Reading a Nanobody Interface on ThiS, One Mutant at a Time

The target is the sulfur carrier protein ThiS from a Planctomycetota bacterium, possibly one domain of it: MMQRMSLTLAVNGKPQEVPTGSLLPDLLKTLGLADAQVALEINGKLVPKRKWPVRELSSGDRIEVVTLVGGG
The binder is a nanobody of 117 residues, and this is its starting sequence: QVQLQESGGGLVQAGGSLRLSCAASGSISSLYRMGWYRQAPGKQRELVAVIRSDEPSYADSVKGRFTISRDNAKNTVYLQMDSLRPEDTAVYYCNALLLGRRVDIYWGQGTQVTVSS

Residues are numbered sequentially along each chain, so the binder's numbers may differ from standard antibody schemes. The structures are computed models, and each effect comes from comparing how a structure prediction model rates the interfaces; nothing here was measured in a laboratory.

The site on ThiS centers on a loop, Thr20 to Leu23, that leads into a helix carrying Pro25, Asp26, Lys29 and Thr30. Pro19 lies just before the loop, and Lys51, Pro53, Val54 and Glu56 form a neighboring patch. The surface therefore mixes greasy spots with charges of both signs.

In the starting model, the binder's Arg33 (CDR1) forms a salt bridge with target Asp26, and its side chain hydrogen-bonds to the backbone of Gly21. Arg52 (CDR2) also pairs with Asp26 and hydrogen-bonds to the backbone of Pro53. Val50 and Leu47 cover Leu23, while Asp60 pairs with Lys51. From CDR3, Leu97 rests against Asp26, Leu99 against Lys29, and Ile105 against Pro19, Gly21 and Ser22. Tyr32 (CDR1) also lies on Lys29. This design is the first template, and each mutant is compared with the template of the moment.

Would Val50 to Tyr together with Arg52 to Ile, both in CDR2, strengthen how the binder grips the target?

Prediction: No, the pair weakens the grip by a wide margin, and the template stays as it was. Val50 sits against target Leu23, while Arg52 touches Pro25, pairs with Asp26 and hydrogen-bonds to the backbone of Pro53. The mutant's placement is too uncertain to read new contacts. Isoleucine has no charge to offer Asp26, which probably hurts, but the two substitutions came together and their shares can't be separated.

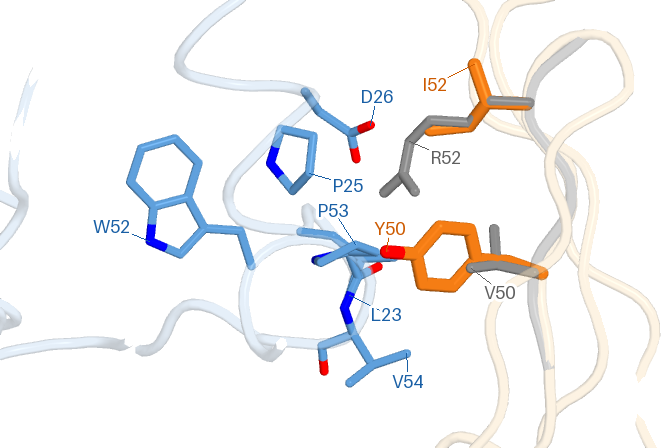
Val50 to Tyr and Arg52 to Ile, laid onto the earlier design's pose near target Leu23, Asp26 and Pro53, with the old side chains gray, the new ones orange and the target's residues blue. Throughout, dashed lines are the polar contacts of just the one model drawn; a bond that most other predictions lack is treated as absent in the text.

Does the mutant with Arg33 to Gln, in CDR1, bind the target more tightly than the template does?

Prediction: No, far less tightly, and the template is kept. Arg33 does several jobs at once: it forms a salt bridge with target Asp26, hydrogen-bonds to the backbone of Gly21 and lies against Leu23. The model doesn't settle on a reliable placement for the mutant. Glutamine is polar but uncharged, so losing the charge pairing with Asp26 is a likely part of the cost.

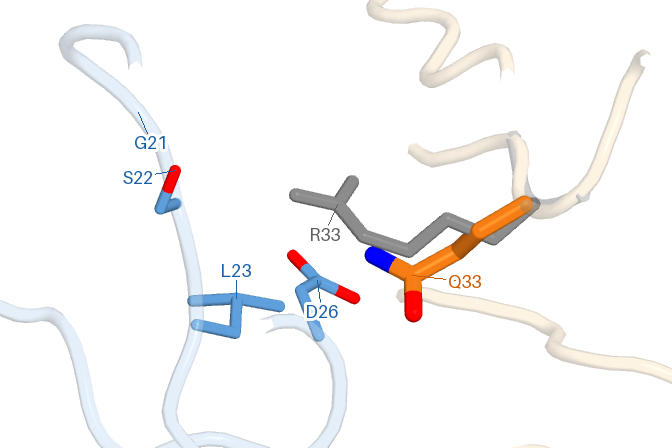
Arg33 to Gln, laid onto the earlier design's pose beside target Gly21, Leu23 and Asp26.

Does the mutant with Arg33 to Phe outperform the template at binding?

Prediction: No, it underperforms badly, and the template is unchanged. The same arginine contacts are at stake, with Asp26, Gly21 and Leu23 of the target. Again the mutant's position can't be trusted, so its contacts remain unknown. Phenylalanine could suit a greasy neighbor such as Leu23, but it brings neither a charge for Asp26 nor a hydrogen-bonding group for Gly21, which may be why it fails.

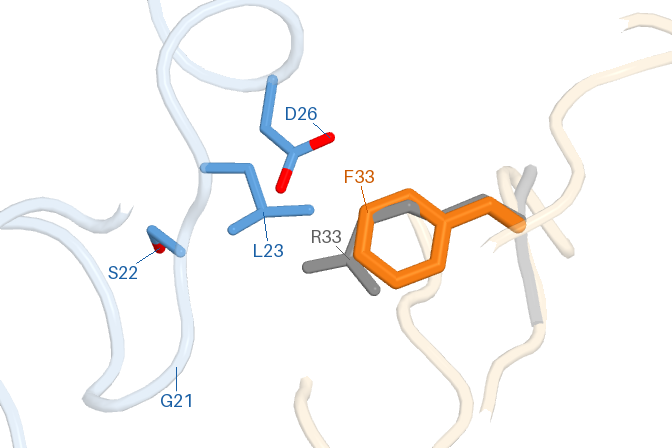
Arg33 to Phe, laid onto the earlier design's pose beside target Gly21, Leu23 and Asp26.

Is the mutant with Ser57 to Asn, in CDR2, worth pursuing for binding?

Prediction: Yes, it binds better, by a plain margin, and Asn57 joins the template. Ser57 is at the edge of the interface, only grazing target Pro53 and Val54. Asn57 settles against Pro53 instead. The likely reason is size: asparagine is a little larger than serine and reaches the surface more fully.

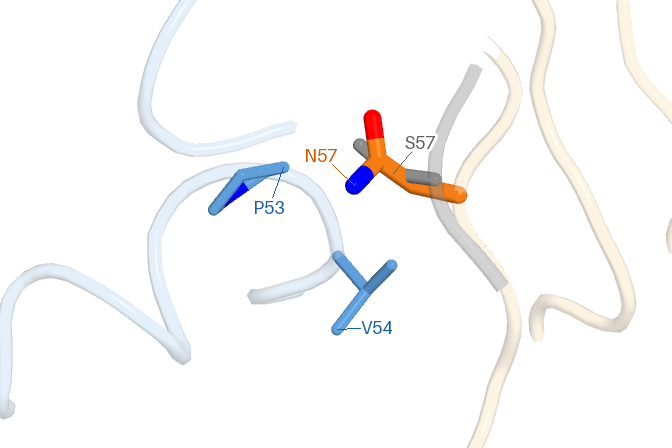
Ser57 to Asn beside target Pro53 and Val54.

What does Ile105 to Met, in CDR3, do to affinity for the target?

Prediction: It raises it by a large margin, and Met105 joins the template. Both side chains are hydrophobic, and both rest on target Pro19 and Gly21, so the direct contacts look the same before and after. Elsewhere, Arg52 regains a salt bridge with Asp26 that was missing from the previous template's model. That may contribute, but the contacts at position 105 itself don't explain so large a gain.

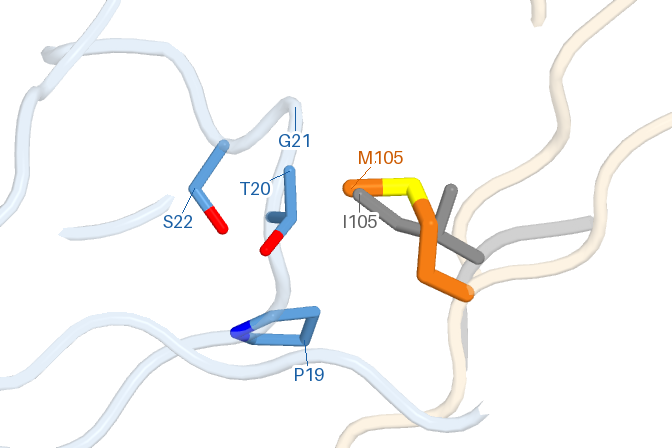
Ile105 to Met beside target Pro19, Gly21 and Ser22.

Would Leu97 to Trp, in CDR3, leave the binder binding the target any differently from the template?

Prediction: Yes, much more weakly, and the template stands. Leu97 lies against target Asp26, and Trp97 still does. What disappears is a neighboring contact, between the binder's Tyr32 and the same Asp26. Tryptophan is much bulkier than leucine, so it may be crowding its surroundings.

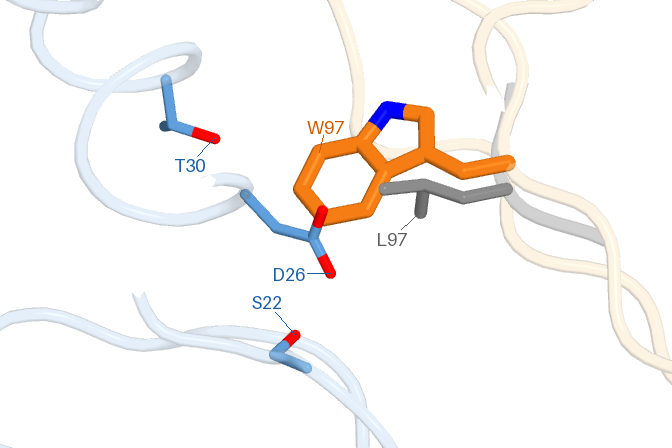
Leu97 to Trp beside target Ser22, Asp26 and Thr30.

Would Arg52 to Glu together with Tyr58 to Leu, both in CDR2, strengthen how the binder grips the target?

Prediction: No, the grip weakens, by a plain margin, and the template is retained. Arg52 touches target Pro25, pairs with Asp26 and hydrogen-bonds to the backbone of Pro53; Glu52 keeps no lasting contact. Position 58 merely grazes Val54 with either side chain. A negative glutamate would be expected to repel Asp26 rather than attract it, though the pairing leaves the blame formally shared.

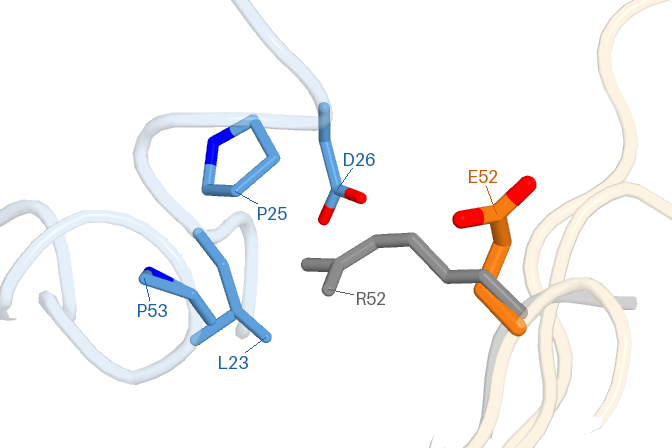
Arg52 to Glu, one of this mutant's two substitutions, near target Pro25, Asp26 and Pro53.

Does the mutant with Arg33 to Tyr bind the target more tightly than the template does?

Prediction: No, far less tightly, and the template remains. In the current template, Arg33 still pairs with target Asp26, hydrogen-bonds to the backbone of Gly21 and covers Leu23. The tyrosine mutant has no dependable modelled placement. Tyrosine has a polar hydroxyl as well as an aromatic ring, but no positive charge, and that is the one feature missing from glutamine, phenylalanine and tyrosine alike.

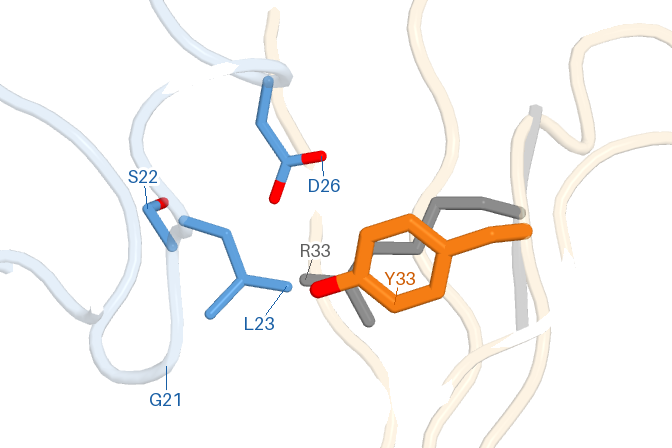
Arg33 to Tyr, laid onto the earlier design's pose beside target Gly21, Leu23 and Asp26.

Does the mutant combining Tyr32 to Glu in CDR1 with Arg52 to Val in CDR2 outperform the template at binding?

Prediction: No, it underperforms, by a plain margin, and neither substitution is kept. Tyr32 rests on target Asp26 and Lys29. Glu32 stays on Lys29 and adds a salt bridge with it, as opposite charges allow. Val52, however, holds none of Arg52's contacts with Pro25, Asp26 and Pro53. The loss at 52 may outweigh the gain at 32, but this mutant can't isolate either effect.

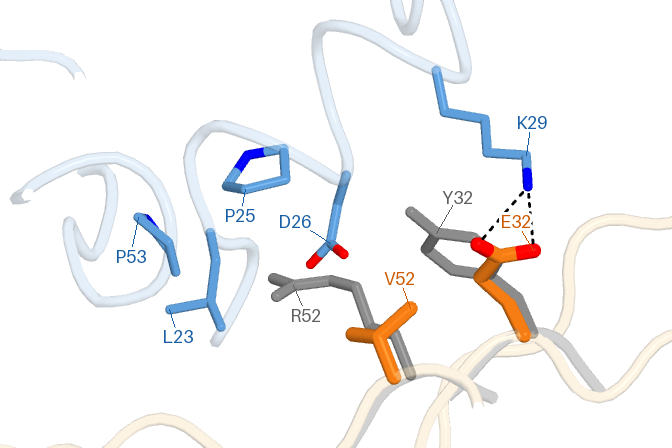
Tyr32 to Glu and Arg52 to Val near target Asp26, Lys29 and Pro53.

Is the mutant with Met105 to Gln, in CDR3, worth pursuing for binding?

Prediction: No, it binds far worse, and Met105 stays in the template. Met105 rests on target Pro19 and Gly21. With glutamine, the model gives no placement firm enough to read. The two side chains are similar in length but differ in polarity, so a polar group facing Pro19 is a plausible cause.

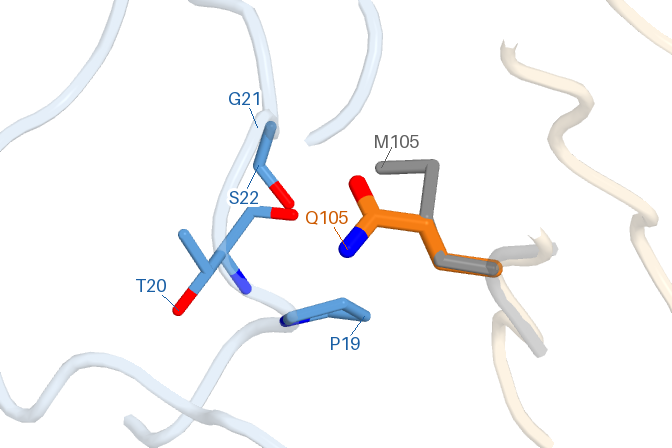
Met105 to Gln, laid onto the earlier design's pose beside target Pro19, Gly21 and Ser22.

What does Leu97 to Lys do to affinity for the target?

Prediction: It lowers it severely, and Leu97 is kept. Leucine lies against target Asp26, so a positive lysine might seem a natural partner there. Yet the mutant's placement is unreliable, and no salt bridge can be claimed. The contacts don't explain the failure; they only warn that a nearby opposite charge doesn't guarantee a gain.

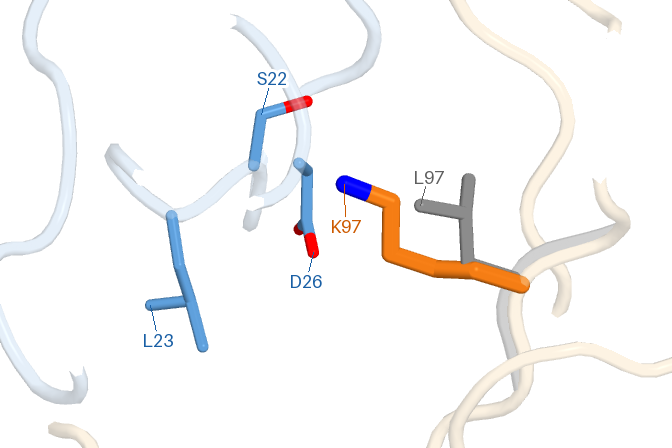
Leu97 to Lys, laid onto the earlier design's pose beside target Ser22, Leu23 and Asp26.

Would Tyr58 to Ile, in CDR2, leave the binder binding the target any differently from the template?

Prediction: No, essentially no differently, and the template keeps Tyr58. Tyrosine only grazes target Val54, and isoleucine does the same. With so little contact on either side of the change, the position probably has little influence on binding.

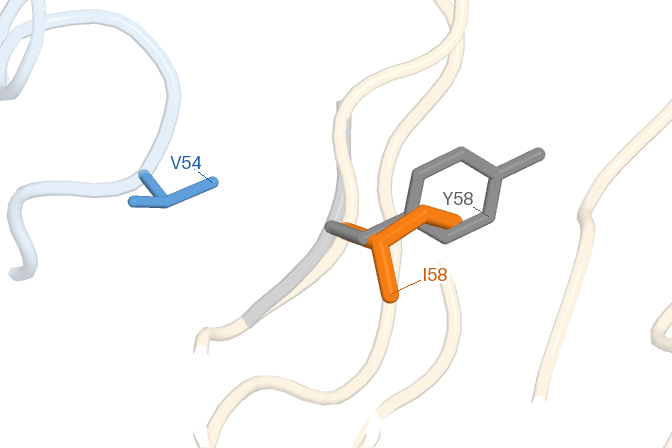
Tyr58 to Ile beside target Val54.

Would Asn57 to Trp, in CDR2, strengthen how the binder grips the target?

Prediction: No, it weakens the grip by a wide margin, and Asn57 remains. Both side chains rest on target Pro53, so that contact survives. Meanwhile Arg33 gains packing against Asp26, but the binder's Asp60 loses its salt bridge with Lys51. Tryptophan's bulk may disturb the surrounding fit, even though an aromatic ring on a proline is often favorable.

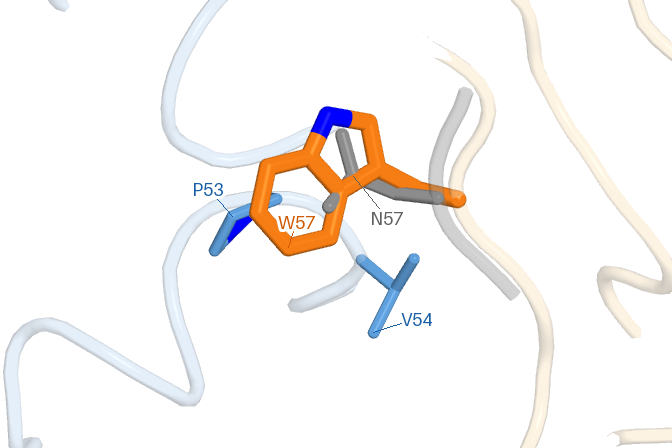
Asn57 to Trp beside target Pro53 and Val54.

Does the mutant with Leu99 to Phe, in CDR3, bind the target more tightly than the template does?

Prediction: No, just about as tightly, and the template keeps Leu99. Leucine rests on target Lys29 and Thr30, and phenylalanine covers the same two residues. Elsewhere, the binder's Arg102 comes close to target Arg4, a pairing of like charges. Swapping one hydrophobic side chain for another seems to change little here.

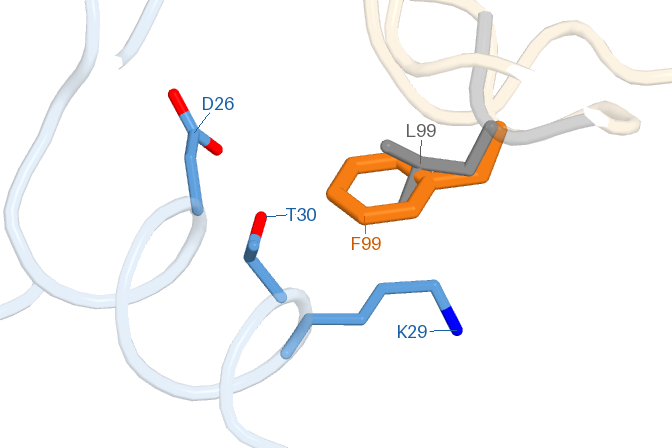
Leu99 to Phe beside target Asp26, Lys29 and Thr30.

Does the mutant with Ala59 to Ser, in CDR2, outperform the template at binding?

Prediction: No, they perform alike, and Ala59 stays. Alanine makes only a marginal approach to target Val54, and serine does no more. Both are small, so the added hydroxyl probably has nothing useful to meet.

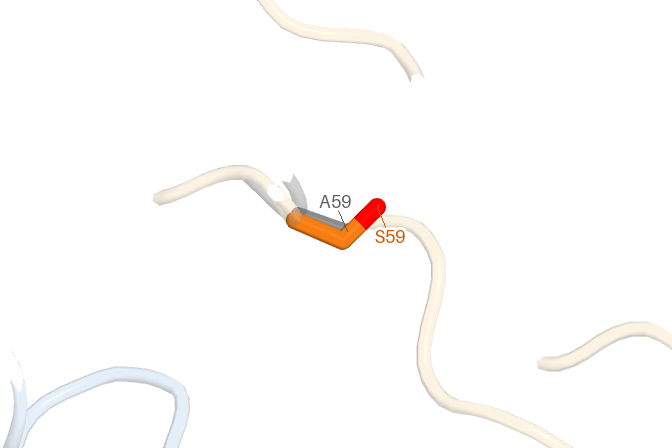
Ala59 to Ser, with no target residue close enough to be drawn.

Is the mutant combining Tyr32 to Asp in CDR1 with Leu99 to Gln in CDR3 worth pursuing for binding?

Prediction: Yes, it binds better, by a plain margin, and both substitutions enter the template. Tyr32 rests on target Asp26 and Lys29; Asp32 stays on Lys29 and forms a salt bridge with it, though its negative charge also sits near Asp26. Leu99 rests on Lys29 and Thr30; Gln99 keeps to Lys29 and hydrogen-bonds to Thr30 and to the backbone of Asp26. Arg52 loses its hydrogen bond to Pro53. The new polar contacts plausibly outweigh these costs, but the gain belongs to the pair.

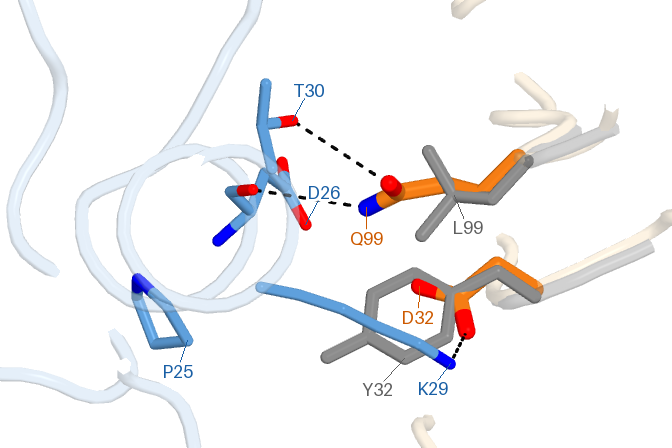
Tyr32 to Asp and Leu99 to Gln near target Asp26, Lys29 and Thr30.

This last mutant is the best design overall, predicted to bind far better than the starting one. It carries Asp32, Asn57, Gln99 and Met105: QVQLQESGGGLVQAGGSLRLSCAASGSISSLDRMGWYRQAPGKQRELVAVIRSDEPNYADSVKGRFTISRDNAKNTVYLQMDSLRPEDTAVYYCNALLQGRRVDMYWGQGTQVTVSS

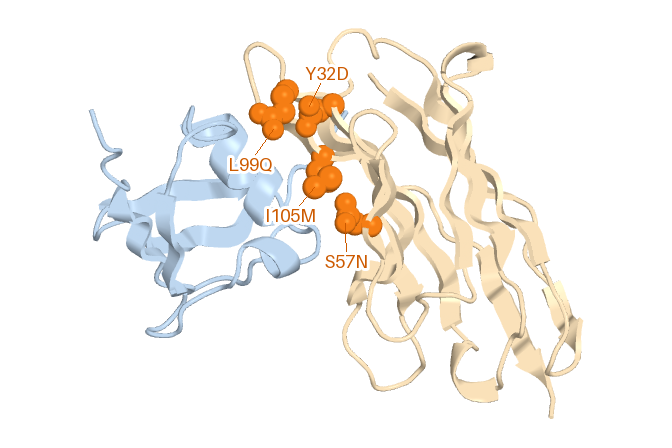
The whole final complex, with the target pale blue, the binder pale orange and the side chains that differ from the start shown as orange spheres.

What does this target want from a binder? The predictions favor, above all, an arginine at position 33, where it can pair with Asp26 and hydrogen-bond to the backbone of Gly21. Glutamine, phenylalanine and tyrosine all fail badly there. Arginine at 52 also looks valuable for Asp26, since every mutant that lost it fared worse, but each carried a second substitution, so that lesson is less certain.

Against Pro19 and Gly21, position 105 favors a hydrophobic side chain: methionine beats isoleucine, and glutamine does poorly. Position 97 favors leucine over both bulky tryptophan and charged lysine. At 57, asparagine is preferred to serine beside Pro53, while tryptophan is far too costly.

Around Lys29 and Thr30, the predictions favor the combination of aspartate at 32 and glutamine at 99. Neither was tested alone, and a glutamate at 32 paired with the loss of Arg52 did not help. Phenylalanine at 99 simply matches leucine. Positions 58 and 59, at the margin near Val54, tolerate isoleucine and serine respectively without visible benefit.

The predictions therefore advise keeping the arginine at 33, being wary of replacing the one at 52, keeping position 105 greasy, and avoiding tryptophan at 57 and 97. They also advise judging a new contact by its effect on the whole interface, because a salt bridge gained in one place can accompany a loss in another.